# Fitting a minibinder to a cytidylyltransferase

The surface our binder covered was a largely helical patch near the target's C-terminus, where isoleucines, leucines and aromatic rings lay among charged side chains. That target was molybdenum cofactor cytidylyltransferase from Chitinophaga.

Here is its sequence: MTGIIILAAGASQRLGQPKQLLPFRGSTLLGKITSTAIESNIGPVLVTLGAFAEQVKPALASLHCKVTVNHHWEAGMGNTVAFGVTEFLRIYTNVSKLFLLVCDQPFIDARLLHRMQALRSPIVACRYEYNIGTPALFSEPYFAALQALQGSTGAKKLLTTHKDQVATIDFPEGIIDIDTIKDYHELLAQ

And here is the 91-residue starting minibinder: SEELYKDPLIQIFFKKFPESKKIATPDFVARNPKLIDRLREFVHANAKTLKAVANGEPPADEAESQRAHDFLKMATLFIRVFRKKAAAQAQ

Computed backbone of the complex, before any changes:
């Protein structure tokens, strides 16, 4: 089966509040991306929290997902990915593929996830012009490599190391993050 | 209004982002003068980065990579706004 891991362990110093809790489309940023993942009907959803875990948990209270907390989130995104994959594989058996999502990309939708799942590549990632990144889908041969990630570099290290095994889908909307929503509304008012 | 289409940087932008060209008809431009002025300012302020992105040139260092990333964010926002305004005007 295919699982979905949402990486939401980071801390945002410049917002003064947990980025996960910022308002978005009638919910919070984290609540909305988690609802999207659940409503896709792809498989089980695990949310990996960290920096603001107790403050953030209530945003997930009504959602049909599992929540885990990486208490070592300060070690970086690589550590959080390794932790989240390890926890998913501890909880669920017969896992053939894992999606990695970040909560910073508010325009991820179920259609994108289904298009990625339909590709027949060991790794699927999104293309942002000359860069590739999340959402990313990894098949089972790469789970051990994900579990071994350390430091600040997340799954992108595996995308570059195994470039010949990566298929891409263009997702230009994914470059838009919560920090640019204000700029969007300003341009729209012109 | 005809000056927009003759601007070499706008031509590069429209070639790289052809949906924006399809939306930016003379009627759309006439109805959205402030938005078009903002686009013109944007491409002129980012001319070097626009040319590099349009040519598929990978960034040489982290500073160029950040400039390209910021450019692509804003370009994507302009295109999204163009879509929204065009849809509203079609009703």

Every structure and outcome I'll describe was computed, with no measured affinity behind it. In each round, a script made swaps in the working design, the best binder up to that point.

## 1. K16M and R38L

Binder Lys16 formed a salt bridge with target Glu129, while binder Arg38 rested against target Leu187 and Gln190. For K16M with R38L, the predicted call was worse. The variant could not be placed reliably, so contacts offered no explanation, and it was dropped.

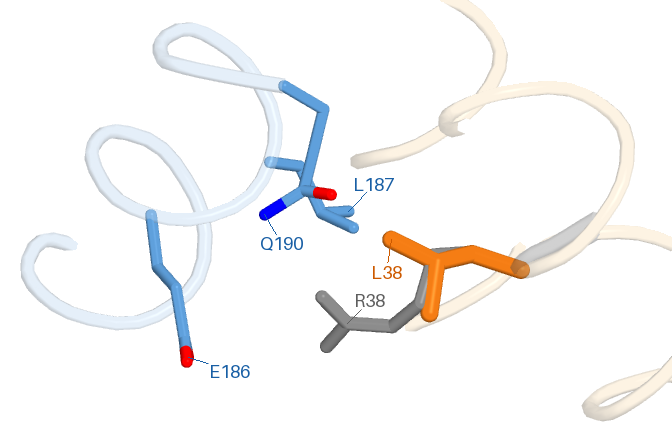
R38L is overlaid on the earlier pose, old side chain gray and new orange, with target Glu186, Leu187 and Gln190 in blue. Throughout, dashed lines are the polar contacts of just the one model drawn; the discussion ignores those that don't recur across predictions.

## 2. R38L

Next, R38L alone replaced that arginine beside target Leu187 and Gln190. I'd call it about neutral for predicted binding. The leucine still reached Gln190 but was not kept. This cast suspicion on K16M, or the pairing, in the previous round.

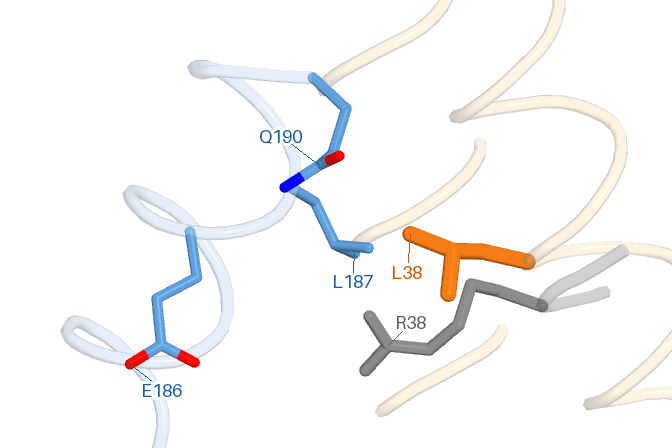
R38L appears beside target Glu186, Leu187 and Gln190.

## 3. K85G

Binder Lys85 touched target Leu188 and hydrogen-bonded to the backbone there and at Gln190. Under K85G, modelled affinity moved downward, so lysine stayed. No dependable pose emerged, but glycine presumably gave up those bonds and may have loosened the helix.

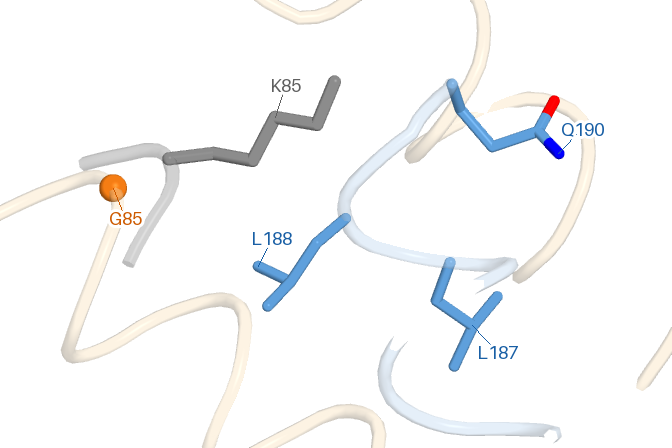
K85G is shown with target Leu187, Leu188 and Gln190.

## 4. K34Y and L77K

Binder Lys34 grazed target Gln190, while binder Leu77 nestled against target Ile176, Asp183 and Tyr184. The K34Y, L77K variant showed greatly reduced predicted binding and was discarded. Its placement was uncertain. I suspect the cost of burying a charge among mostly hydrophobic neighbours, though neither swap was tested alone.

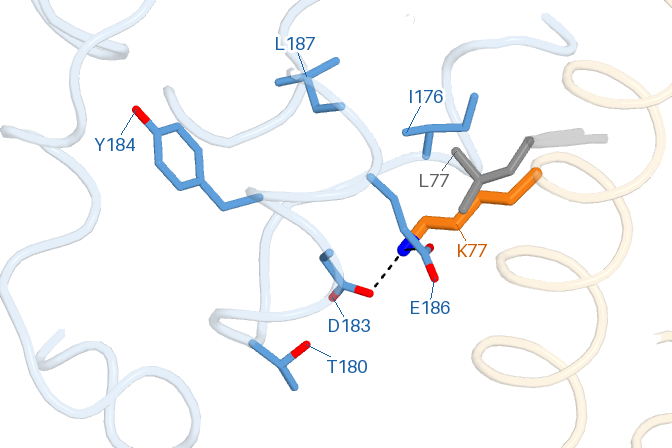
L77K is drawn with target residues including Ile176, Asp183 and Tyr184.

## 5. L72F and F78Y

Binder Leu72 lay against target Glu129 and Ile175, and binder Phe78 against target Leu187. When L72F and F78Y were made, expected binding roughly stayed put. Phe72 retained only Glu129, and Tyr78 still met Leu187. Binder Lys16 also lost its salt bridge, suggesting that bond was dispensable here. Neither swap went forward.

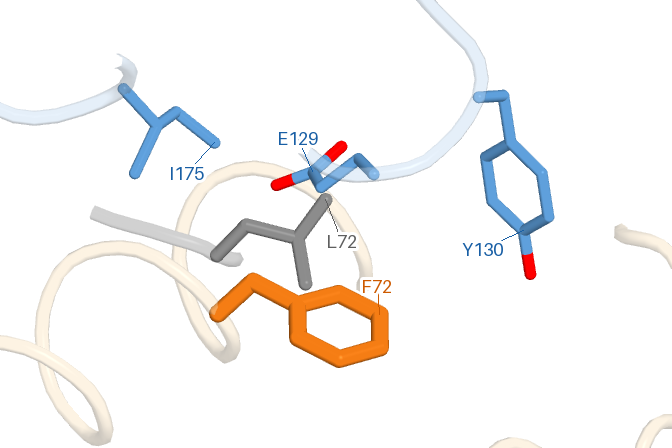
L72F appears with target Glu129, Tyr130 and Ile175.

## 6. K34F, R38M and S65E

Binder Lys34 brushed target Gln190, binder Arg38 met target Leu187 and Gln190, and binder Ser65 had no steady partner. For K34F, R38M and S65E together, the computed call was worse. Without a trustworthy pose I couldn't assign blame, and the working design stood.

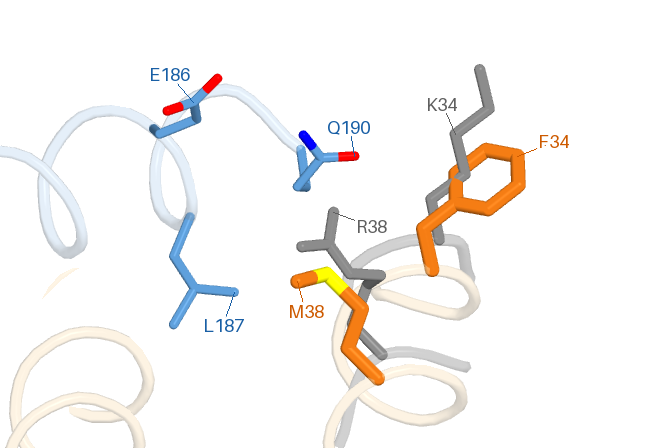
R38M and K34F are shown with target Glu186, Leu187 and Gln190.

## 7. R80I

Binder Arg80 leaned on target Phe107 and Tyr184 and formed a salt bridge with target Glu173, while sitting near target Arg25. I'd call R80I a winner for predicted binding. Isoleucine settled against target Pro172 and Tyr184, although the salt bridge went, as did contacts from binder Pro59 and His69. Removing repulsion between the arginines while keeping hydrophobic contact probably outweighed those losses. This became the working design.

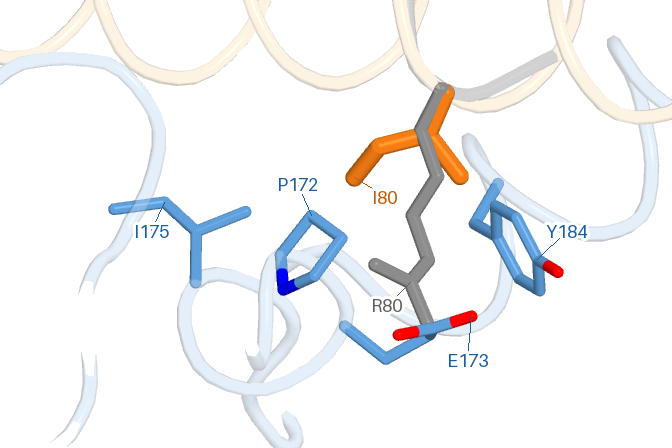
R80I, with the old binder overlaid on the new pose, appears with target Pro172, Glu173, Ile175 and Tyr184.

## 8. F17K and K34N

Binder Phe17 sat in a loop with no lasting target contact, and binder Lys34 skimmed target Gln190. Under F17K and K34N, predicted affinity moved sharply downward, and both were rejected. There was no reliable pose to read. Perhaps the ring supported the binder's own fold, but every variant replacing Lys34 had also fared worse.

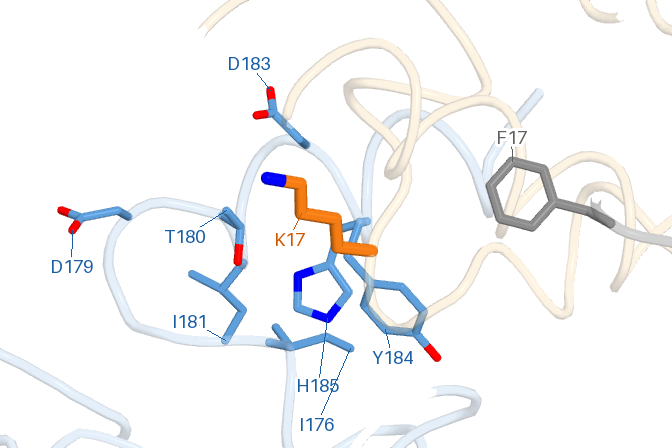
F17K is overlaid on the earlier pose, with target residues including Ile176, Thr180 and Tyr184.

## 9. F17Y, A63E and A87E

Binder Phe17, Ala63 and Ala87 all lacked steady target partners. The F17Y, A63E, A87E variant showed essentially unchanged binding in the prediction. Tyr17 just reached target Glu129, and binder Lys85 gained contact with target Leu188. The glutamates found no partners and probably faced solvent. The working design remained as it was.

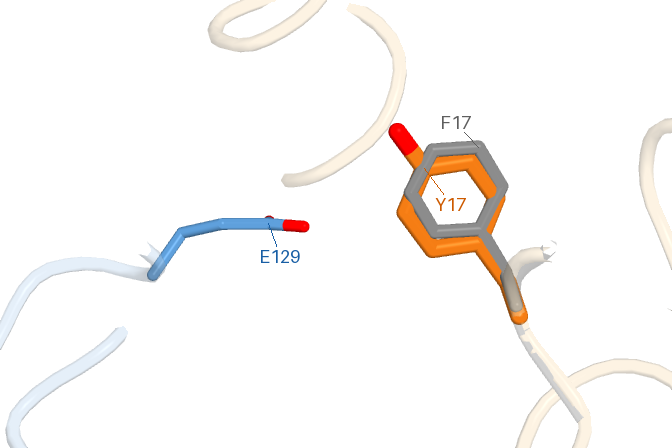
F17Y appears near target Glu129, with the old binder overlaid on the new pose.

## 10. R38A

By now, binder Arg38 had a salt bridge to target Glu186, besides touching Leu187 and Gln190. When R38A was made, computed binding stayed about where it was. Alanine only grazed Leu187, so the arginine's contacts apparently added little. The swap was not adopted.

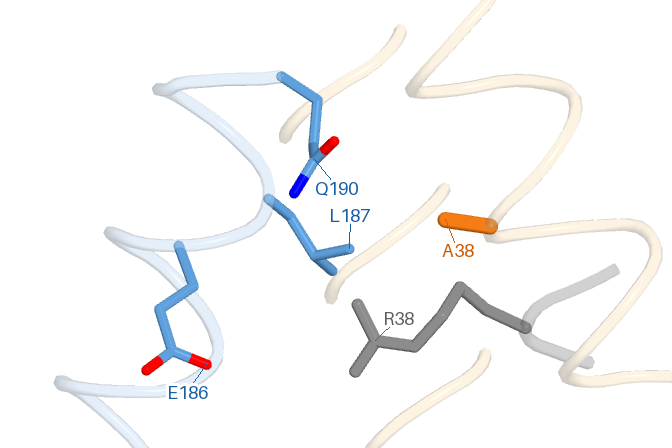
R38A is drawn with target Glu186, Leu187 and Gln190.

## 11. F17Y, L39F and K84E

Binder Lys84 rested on target Leu188, while binder Phe17 and Leu39 made no consistent target contact. For F17Y, L39F and K84E, the predicted call was better, and all three entered the working design.

Glu84 formed a salt bridge with target Arg25 and lay against target Tyr184, hydrogen-bonding to it. Binder His69, Leu77 and Ile80 picked up target Ile175, Leu187 and Phe107, respectively. Charge complementarity seemed the likeliest reason, though Tyr17 and Phe39, still without target partners, could have helped through the fold.

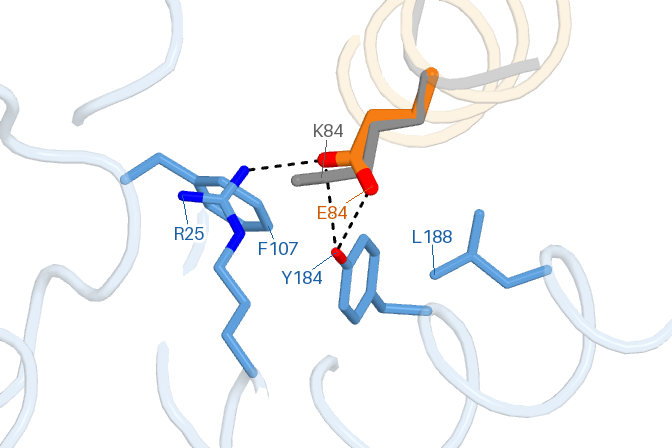
K84E, with the old binder overlaid on the new pose, appears with target Arg25, Phe107, Tyr184 and Leu188.

## 12. I80S and R83N

Binder Ile80 touched target Phe107, Glu173 and Tyr184, and binder Arg83 paired with that same glutamate. I'd call I80S with R83N a heavy loser for predicted binding. Serine scarcely reached Phe107, asparagine held no contact, and binder Glu84 shifted its packing from target Tyr184 to Leu188. Losing hydrophobic cover, the salt bridge, or both probably explained the fall. Neither swap was kept.

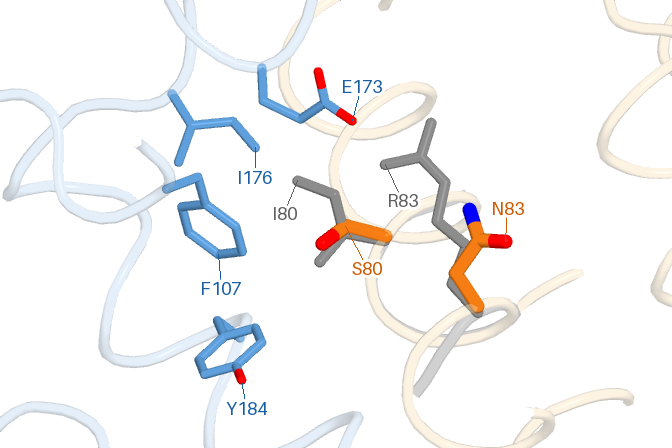
I80S and R83N are shown with target Phe107, Glu173, Ile176 and Tyr184.

## 13. M74N

Binder Met74 lay against target Asp183. Under M74N, modelled affinity hardly moved. Asparagine made only glancing contact with Asp183, which suggested that little depended on this spot. Methionine stayed.

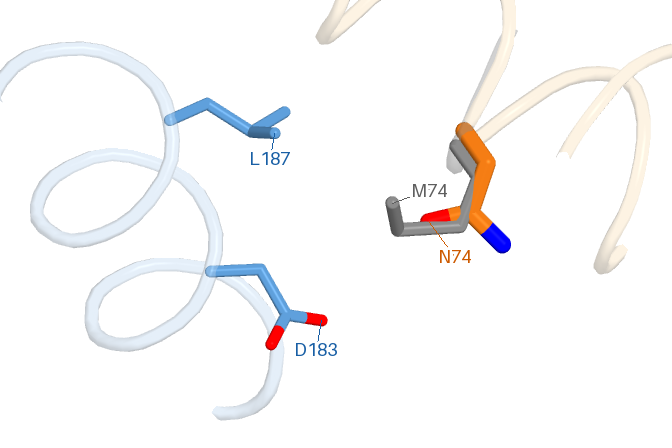
M74N appears with target Asp183 and Leu187.

## 14. S65A and Q66E

Binder Ser65 and Gln66 sat early in the main interface helix, neither steadily touching the target. The S65A, Q66E variant showed improved predicted binding and became the working design. The new residues had no partners either, so contacts didn't explain the gain. Alanine's preference for helices may have contributed.

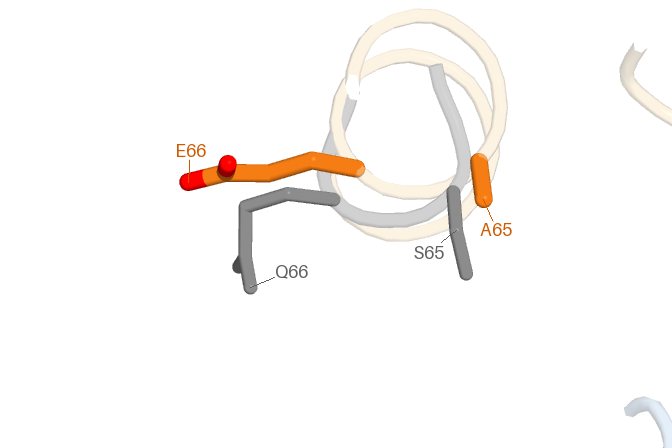
S65A and Q66E are shown with no target residue close enough to draw.

## 15. L35Y, E84V and K85T

Binder Leu35 touched target Leu187, binder Glu84 engaged target Arg25 and Tyr184, and binder Lys85 held the target backbone at Leu188 and Gln190. When L35Y, E84V and K85T were made, expected binding went far down, and the variant was set aside.

Val84 met only target Leu188, Tyr35 and Thr85 made faint contacts, and binder His69 lost a hydrogen bond to target Glu129. The missing polar bonds were a plausible cause, though I couldn't single out one swap.

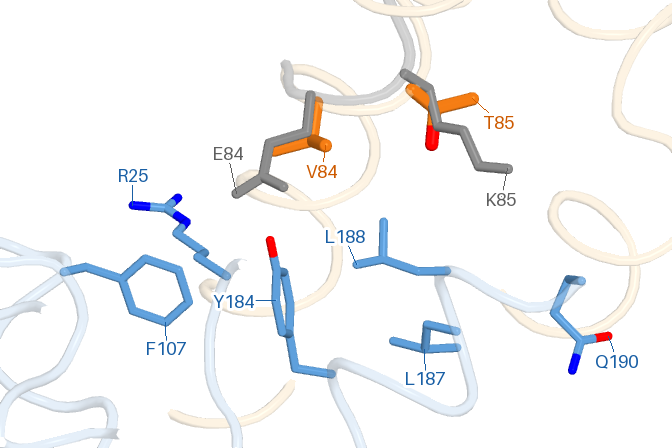
E84V and K85T appear with target residues including Arg25, Tyr184, Leu188 and Gln190.

## 16. V81F

Binder Val81 fitted among target Tyr184, Leu187 and Leu188. I'd call V81F a loser for predicted binding by a wide margin, and valine stayed. Phenylalanine reached the same three residues, but binder Leu35 lost target Leu187, binder Leu77 lost target Ile176, and binder Lys85 lost its hydrogen bond to target Leu188. The larger ring probably wedged the surfaces apart.

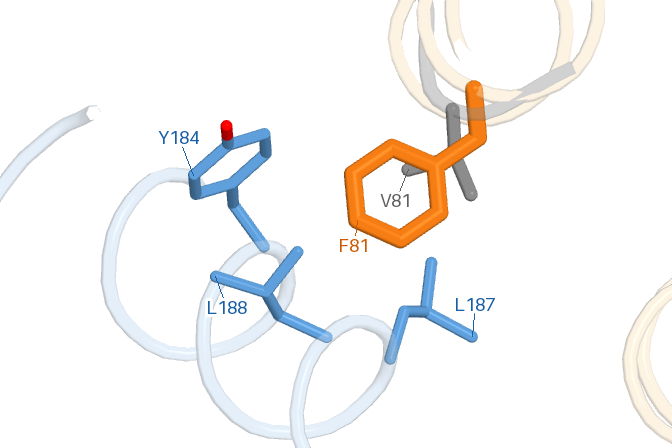
V81F is drawn with target Tyr184, Leu187 and Leu188.

## What this target wanted

The best design came from round 14 and carried F17Y, L39F, S65A, Q66E, R80I and K84E. Its predicted binding ranked far above the start's, and its interface was modelled with confidence.

Here is its sequence: SEELYKDPLIQIFFKKYPESKKIATPDFVARNPKLIDRFREFVHANAKTLKAVANGEPPADEAEAERAHDFLKMATLFIIVFREKAAAQAQ

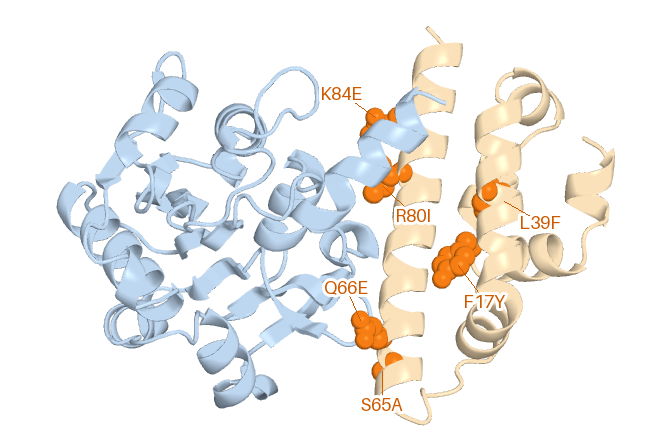
The final complex shows the target in pale blue and the binder in pale orange, with side chains changed from the start as orange spheres.

The predictions favored one binder helix laying Leu77, Ile80 and a compact Val81 across target Phe107, Ile176, Tyr184, Leu187 and Leu188. Around that hydrophobic centre, the favored design matched charges: binder Glu84 with target Arg25, binder Arg83 with target Glu173, and binder Lys73, never varied, with target Asp177. Binder Lys85 added hydrogen bonds to the target's backbone. Binder positions 38, 72, 74 and 78 tolerated some substitution.

On the binder, the predictions argued against a bulky ring at 81, glycine at 85 and positive charge near target Arg25. Less certainly, because those swaps came in groups, they also argued against charge at 77, a small polar residue at 80, and giving up the salt bridges at 83 and 84.